Fitting a three-helix binder to a helical face of a glycosyltransferase

The surface this binder covers is mostly helical, with a few loop residues at its margins. Greasy and aromatic side chains form its middle, and arginines, a lysine and a few acidic residues are scattered among them. It belongs to a type 1 glycosyltransferase from Thermoproteaceae, and the chain shown may be only one domain of the protein. Everything said here about structure and binding rests on computational prediction, not on measurement, and whether any of these designs really binds is unknown.

The target chain: MLGRYSHEKRYHWVLERVAPLIVKEVPEVRLVIMGDASTPTSASYYQSLASFVEFRGLKNNVTLLKNLSRGEINRVLSSCRVFLHATINEHWGIAVAEAMWHGVPVVVHKSGGAWTDLAQLGEAGIGYKDEGEAVEALARLLSDGKMWRHYSNKSLEKARDLIFEKFVDRATKLLSDL

The binder is a 64-residue minibinder made of three helices. It begins as: SNPKRDAKKDAIIARIERAAAKMPPRLRAQLDYIISLLRKEEFHQALLGLMRFEEMYREWKAQQ

Here is the predicted structure of the unmutated complex.
Amino acid sequence: MLGRYSHEKRYHWVLERVAPLIVKEVPEVRLVIMGDASTPTSASYYQSLASFVEFRGLKNNVTLLKNLSRGEINRVLSSCRVFLHATINEHWGIAVAEAMWHGVPVVVHKSGGAWTDLAQLGEAGIGYKDEGEAVEALARLLSDGKMWRHYSNKSLEKARDLIFEKFVDRATKLLSDL
Amino acid sequence: SNPKRDAKKDAIIARIERAAAKMPPRLRAQLDYIISLLRKEEFHQALLGLMRFEEMYREWKAQQ
Repeated sequence: MLGRYSHEKRYHWVLERVAPLIVKEVPEVRLVIMGDASTPTSASYYQSLASFVEFRGLKNNVTLLKNLSRGEINRVLSSCRVFLHATINEHWGIAVAEAMWHGVPVVVHKSGGAWTDLAQLGEAGIGYKDEGEAVEALARLLSDGKMWRHYSNKSLEKARDLIFEKFVDRATKLLSDL
Repeated sequence: SNPKRDAKKDAIIARIERAAAKMPPRLRAQLDYIISLLRKEEFHQALLGLMRFEEMYREWKAQQ
């Protein structure tokens, strides 16, 4: 998972509802969360997540990282098996697109631009509506090499064009406002 | 290669080049960097670079 430590990312929901279930199915799983925690609000949210991980005994399976350099983020993404995104009604989800650029299969909530534009309504990523569907998708991608290769290839195929089109849209809007 | 994407890439590069010519040196350097990334087809880094430029431009404009 990647993105600023803010409640909209629903890292607390993942740690409470998803992590215990996926650890039960895949005891060796490592969930890595990366994000910016440089503001008082984001730092406070980070601390609440860190306290929850300690309190629930999840330290062997959950790693919280903050304020990583771009190179450090890229190294973590390039070693990831699966990318989970938990934001509901995400506008687009640049973090999801970053994972796709590294050939990582993506699991996103069935809402917003992350679902429609990046996951291509299930063609380029797996969608979920609840923790049960999220855990099933994660567990399958962690164990099924054929399924993994399919979605890894879809991530690579789609990332270049999807990211390029996003760049053009954003640049066009910026250049119109100068 | 994708001819339709290449045409869009060339068009957006040209617009960015025109904007860069009107920018102060630090902002121009960031746009030139973005152009170099687009030519290498490093679109992920180009998008992040654009978001950085937006922050830099906003800060510069607030100081004028």

In the starting model, helix 3 supplies much of the contact. Its Phe43 and Leu47 meet the target around Trp101, Ile163 and Phe167. Helix 1 runs near the target's Phe164 and Phe167, while helix 2 adds Ile34 and Leu38 against Phe167. Each step below edits the best design so far, called the parent.

Begin in the middle of helix 3, with F43L + L47F. Phe43 touches the target's Trp101, Arg160, Ile163 and Phe164, and Leu47 touches Trp92, Ile94, Ile163, Lys166 and Phe167. Does it matter which of the two positions holds the ring? It seems to: the swap is expected to reduce affinity, so the parent stays. Leu43 keeps only Arg160 and Phe164, while Phe47 gains Arg170 but loses Trp92 and Ile163. The smaller leucine probably covers less of the target at 43, though the two edits can't be separated.

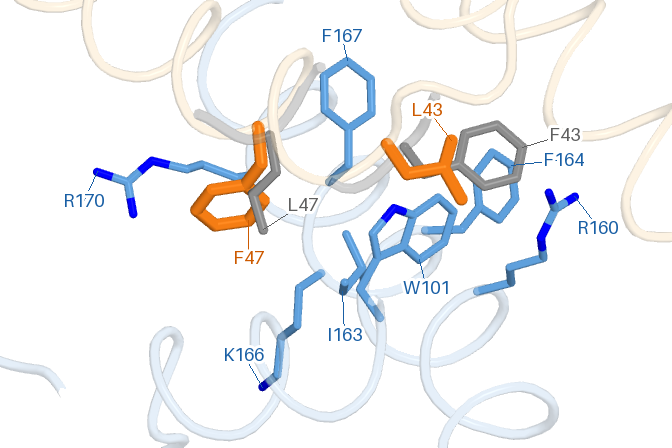
Close-up of F43L + L47F, with the old side chains in gray, the new ones in orange and target residues including Trp101, Ile163, Phe164 and Phe167 in blue. Each close-up shows one of several predicted models, with close polar atoms joined by dashes; the text follows the consensus of the predictions, so the two can differ.

On helix 1, Lys8 rests against the target's Phe164 and forms a salt bridge with Glu165. What happens with K8R, which keeps the positive charge but changes the group carrying it? Affinity is expected to stay about the same, and the parent is kept. Arg8 makes the same two contacts, which fits the unchanged charge.

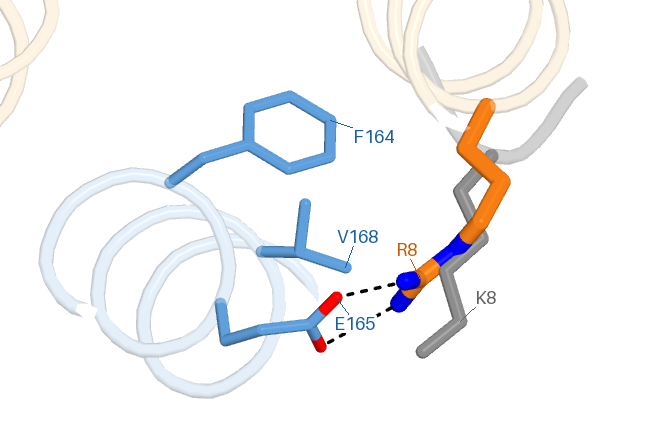
Close-up of K8R beside the target's Phe164, Glu165 and Val168.

Now take charge away in two places, with K8A + E41Q. Lys8 has the contacts just described, and Glu41, in the loop before helix 3, forms a salt bridge with the target's Arg160. Can the interface spare both? This step is expected to enhance affinity, and the double edit becomes the new parent. Ala8 still touches Phe164, and the backbone of Gln41 now hydrogen-bonds to Arg160. Phe43 loses its contact with Ile163. On paper the contacts look poorer, so they don't explain the gain, nor do they show which edit brings it.

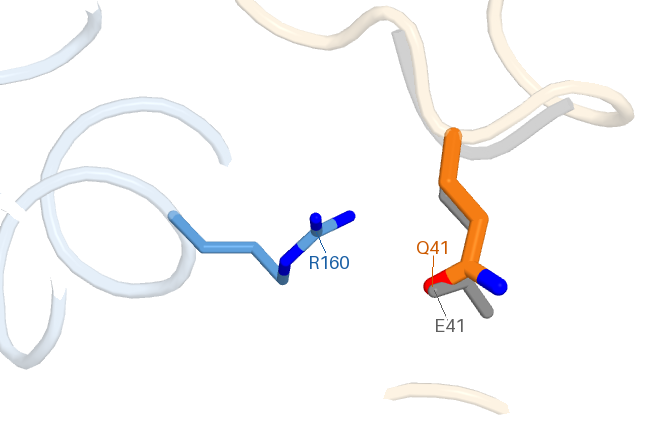
Close-up of E41Q beside the target's Arg160.

Further along helix 3, Glu54 lies against the target's Arg170 and Leu174 and forms a salt bridge with that arginine. Would a greasy side chain, E54L, serve as well? The expected affinity hardly moves, and the parent remains. Leu54 keeps Leu174 but gives up Arg170, and the binder's Met51 also loses its contact there. Apolar contact may roughly make up for the lost charge pair.

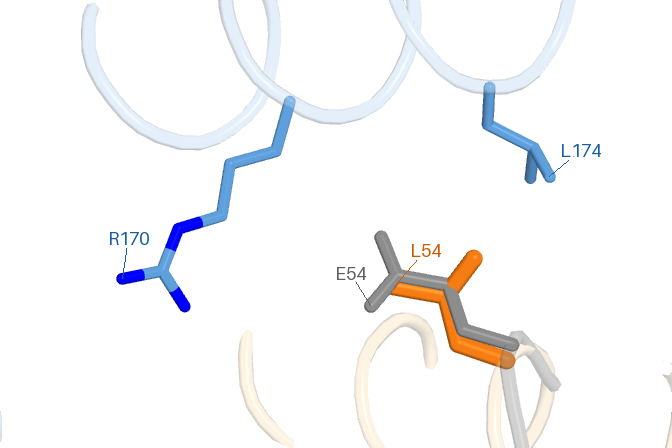
Close-up of E54L beside the target's Arg170 and Leu174.

Near the end of helix 1, Ala19 comes close to the target's Leu175 and Leu178 but makes little real contact. Is A19L, with its larger side chain, a way to use that space? It is expected to leave affinity about where it was, so the parent is unchanged. Leu19 does rest against both leucines. The contacts alone don't say why this adds nothing; perhaps burying more of the side chain carries a cost elsewhere.

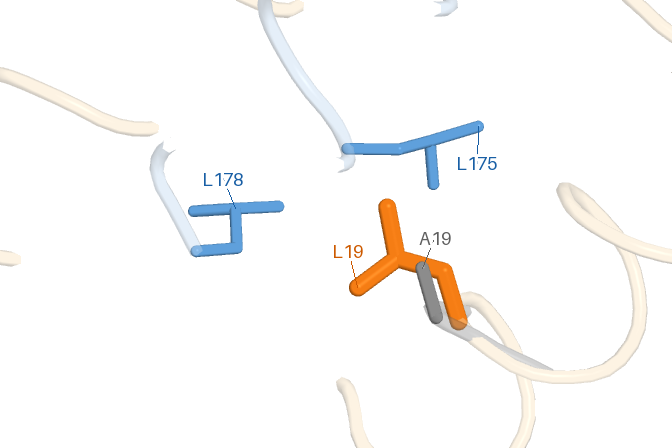
Close-up of A19L beside the target's Leu175 and Leu178.

Ile34 on helix 2 presses against the target's Phe167. How much does one carbon count here, in I34V? Very little: affinity is expected to be about the same, and the parent stays. Val34 keeps Phe167. Small shifts elsewhere include a new contact from Leu50 to Leu174 and the loss of a hydrogen bond between His44 and Glu98. Valine is similar in shape and polarity, which likely explains the small effect.

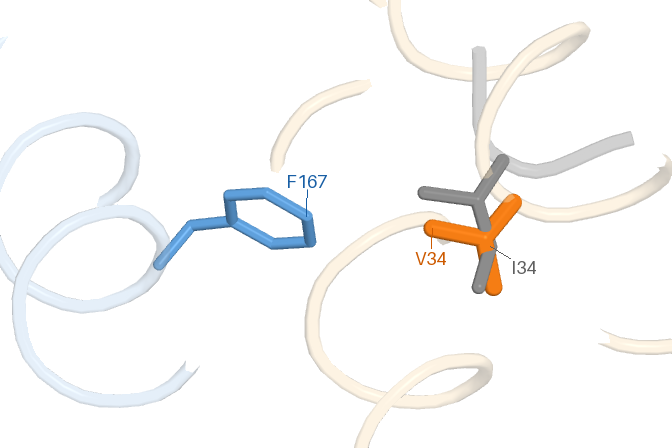
Close-up of I34V beside the target's Phe167.

Next come two polar exchanges, K9R + H44Q. Lys9 touches the target's Phe164. His44 touches Glu98, Trp101 and Ile163 and hydrogen-bonds to Glu98. Can glutamine stand in for histidine while arginine stands in for lysine? The pair is expected to reduce affinity greatly, and the parent is kept. Arg9 still meets Phe164, but Gln44 holds only Ile163, and Phe43 loses Trp101 as well. Glutamine has no ring to set against Trp101, a plausible part of the loss, though the edits came together.

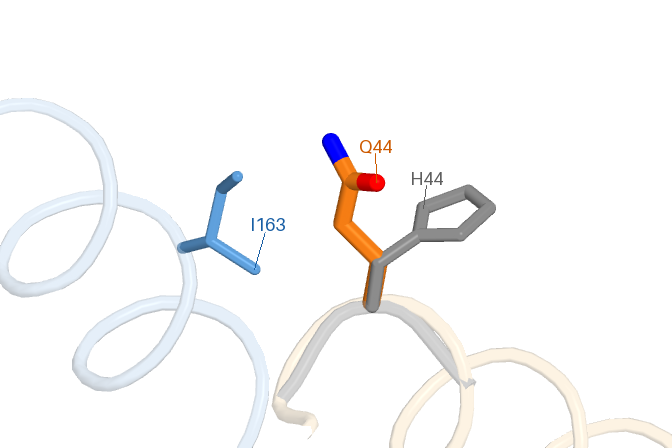
Close-up of H44Q beside the target's Ile163, with the old binder laid onto the new pose.

Consider I12F + F43K, which adds a ring on helix 1 and removes one from helix 3. Ile12 touches the target's Phe167 and Ala171, and Phe43 touches Trp101, Arg160 and Phe164. Does the trade balance? It doesn't: affinity is expected to fall by a large margin, and the parent survives. The model no longer places the binder with confidence, so no new contacts can be read. Lysine at 43 would bring positive charge toward Arg160, which may contribute, but the share of each edit is unknown.

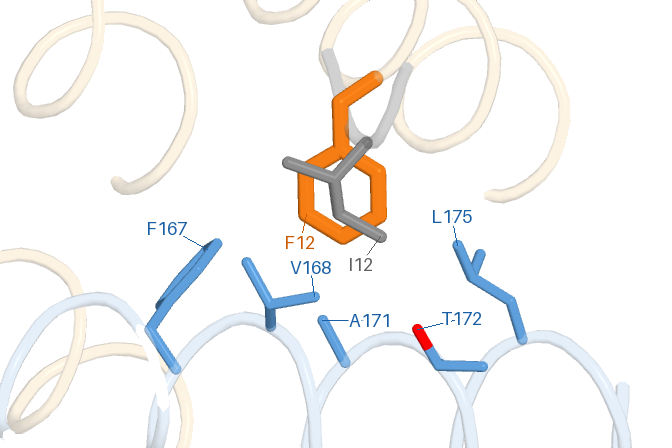
Close-up of I12F beside target residues including Phe167, Ala171 and Leu175.

Some positions on helix 3 do little. Gln45 makes no steady contact with the target. Could Q45M give it a role? This edit is expected to enhance affinity, and it becomes the parent. Met45 now rests against the target's Arg70. Meanwhile His44 gives up Glu98 and hydrogen-bonds to Trp101 instead. The likely reason is that a long, mostly apolar side chain adds contact where there was none.

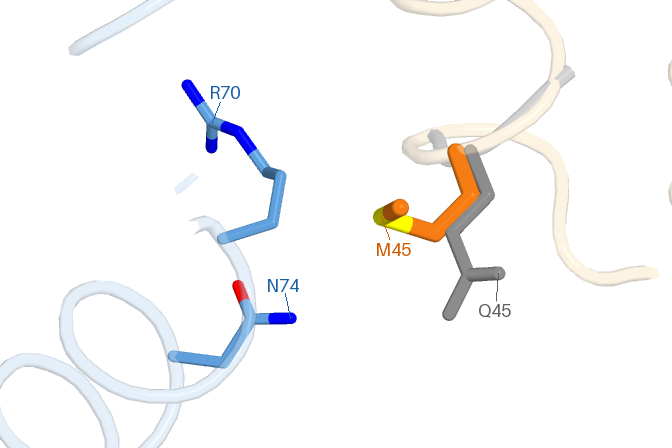
Close-up of Q45M beside the target's Arg70 and Asn74.

Return to charge with K9R + Q41E. Lys9 touches the target's Phe164, and Gln41 hydrogen-bonds to Arg160 through its backbone. Is the acid at 41 worth restoring? Affinity is expected to be much the same, so the parent holds. Arg9 keeps Phe164, and Glu41 forms its salt bridge with Arg160 again. One polar link seems to replace another.

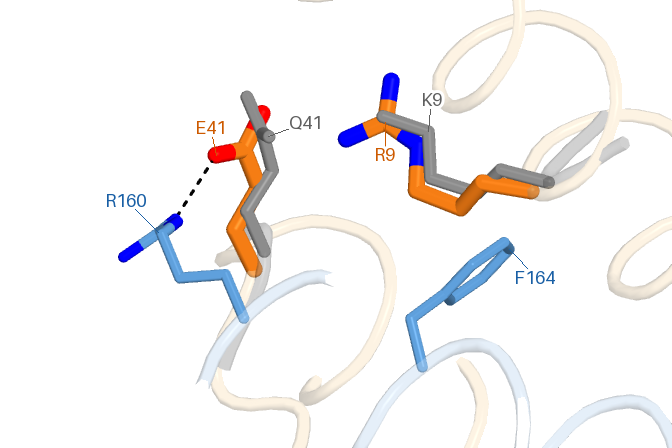
Close-up of K9R + Q41E beside the target's Arg160 and Phe164.

Leu38 on helix 2 touches the target's Phe167, while Glu54 touches Arg170 and Leu174 and pairs with the arginine's charge. What would L38Y + E54A do, enlarging one side chain and trimming the other? Together they are expected to reduce affinity strongly, and the parent stays. Tyr38 reaches both Phe164 and Phe167, yet Ala8 loses Phe164 and Ile12 loses Phe167. Ala54 has almost no contact left. The bulkier tyrosine may be crowding its neighbors, but the pair leaves this open.

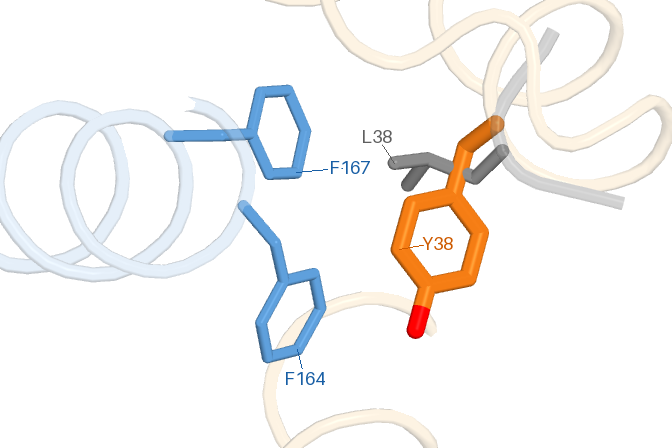
Close-up of L38Y beside the target's Phe164 and Phe167.

Ala8, which touches the target's Phe164, can be turned back to lysine. Does A8K, on its own, undo anything? It is expected to make no real difference, and the parent keeps its alanine. Lys8 regains the salt bridge with Glu165 and still meets Phe164. That bridge apparently buys little, perhaps because it sits where water can compete for the charges.

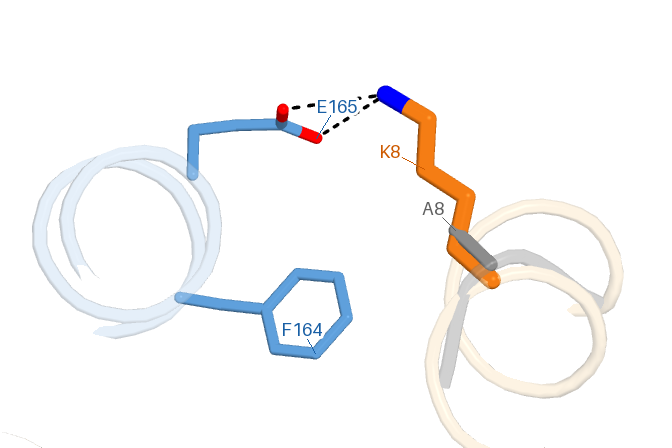
Close-up of A8K beside the target's Phe164 and Glu165.

Try an acid on helix 2 and a more flexible side chain on helix 3: L38E + L48M. Leu38 touches the target's Phe167, and Leu48 touches Arg70 and Ile94. Will the surface accept both? Affinity is expected to drop, so the parent remains. Glu38 touches Phe164 and Phe167, and Met48 keeps both of its partners, but Glu54 loses its contacts with Arg170 and Leu174. A charge set against two phenylalanines is a likely burden, though the test doesn't isolate it.

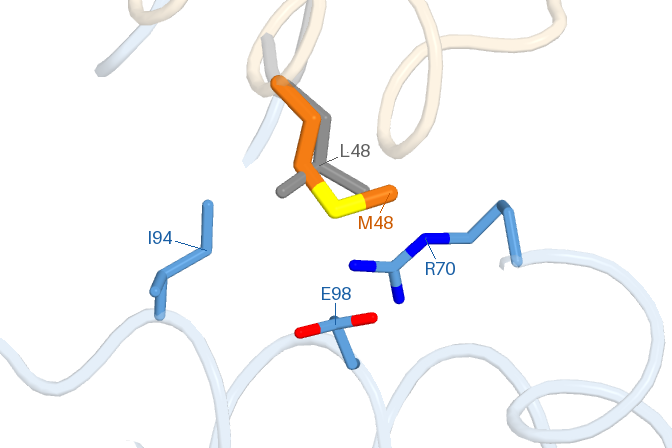
Close-up of L48M beside the target's Arg70, Ile94 and Glu98.

Lys9 has been edited only in company so far. What does K9R do alone, where lysine touches the target's Phe164? Expected affinity is essentially unchanged, and the parent stays. Arg9 makes the same contact with the same charge. This casts more suspicion on H44Q in the earlier pair, although the parent has changed since then.

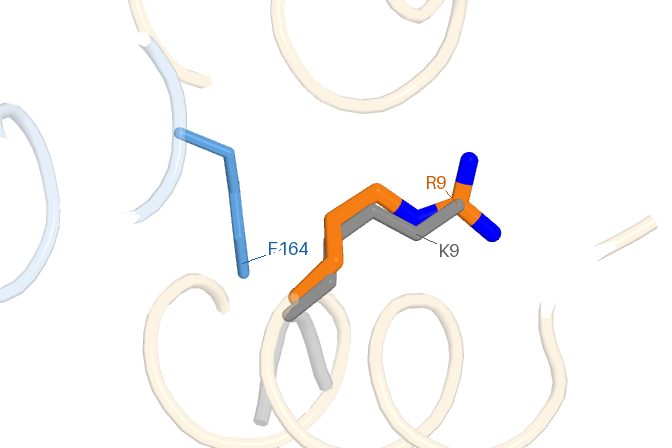
Close-up of K9R beside the target's Phe164.

Arg5 is in a mixed setting: it lies near the target's Arg160, a like charge, but also touches Phe164 and forms a salt bridge with Asp161. Leu38 touches Phe167. Does R5L + L38H relieve a strain or remove a support? The step is expected to reduce affinity, and the parent is kept. Leu5 touches Phe164 and Glu165, with no charge to pair with Asp161. His38 touches Phe164 and Phe167, while Ala8 and Ile12 each lose a phenylalanine contact. The lost salt bridge may matter, but so may the histidine.

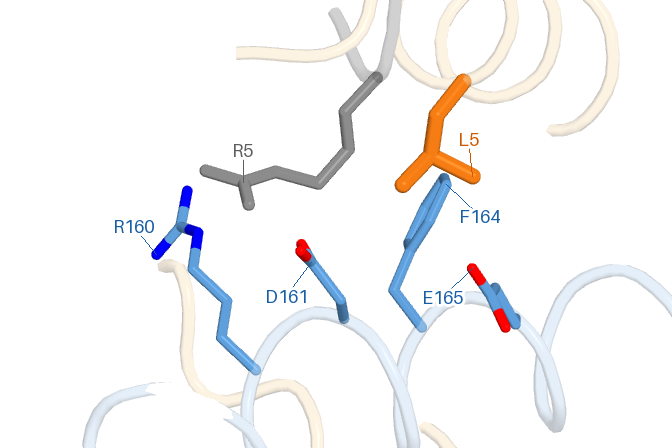
Close-up of R5L beside the target's Arg160, Asp161, Phe164 and Glu165.

Finally, look again at His44, which touches the target's Trp101 and Ile163 and hydrogen-bonds to Trp101. Should a greasy side chain, H44L, replace it? It is expected to enhance affinity, and it becomes the parent. Leu44 keeps Trp101 and Ile163 and adds contact with Glu98, at the price of the hydrogen bond. An apolar side chain probably suits the tryptophan and isoleucine better than a polar one.

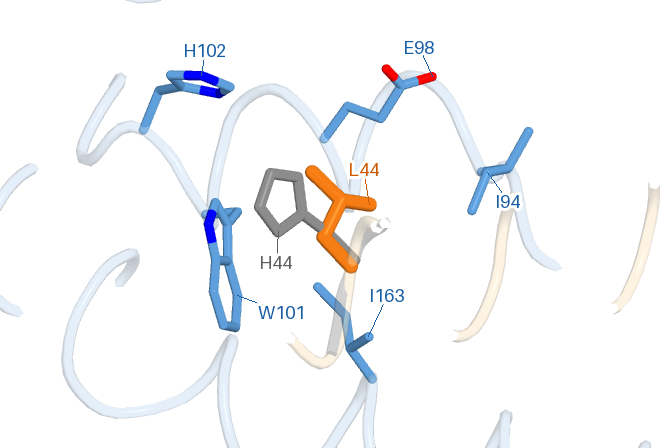
Close-up of H44L beside target residues including Glu98, Trp101 and Ile163.

The best design overall therefore carries K8A + E41Q + Q45M + H44L, and is expected to enhance affinity by a large margin over the start. It reads: SNPKRDAAKDAIIARIERAAAKMPPRLRAQLDYIISLLRKQEFLMALLGLMRFEEMYREWKAQQ

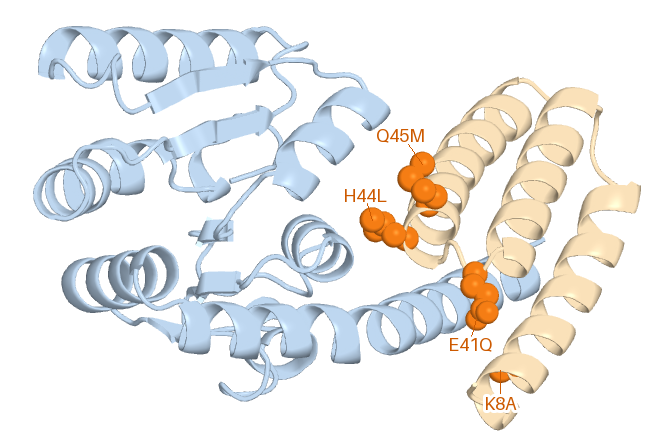
The whole final complex, with the target in pale blue, the binder in pale orange and the side chains that differ from the start as orange spheres.

What does this target want from a binder? Above all, the predictions favor a well-packed helix 3. They favor an aromatic side chain at 43, near Trp101, Arg160 and Phe164, since leucine and lysine both accompany losses there, though always beside a second edit. At 44 they favor apolar leucine against Trp101 and Ile163; glutamine looks poor, with some doubt from its partner edit. At 45 they favor methionine, which reaches Arg70. Leucine at 47 and 48 is the safer choice, though the alternatives were tried only in pairs.

Behind that helix, the predictions favor keeping isoleucine at 12 and leucine at 38, both against Phe167. Tyrosine, glutamate and histidine at 38 all accompany losses, even though each touches more of the target, so an added contact is no guarantee of a gain. Isoleucine or valine serves at 34.

Charge calls for more care. Arg5, with its link to Asp161, seems worth keeping, but that too was tested only in a pair. At 8, 9 and 41, restoring or swapping charged groups changes little, so the gain from K8A + E41Q can't be assigned to either edit. At 54, leucine does as well as glutamate, while alanine appears only in a losing pair. The predictions favor spending effort on apolar fit around Trp101 and Phe167 before adding salt bridges at the rim.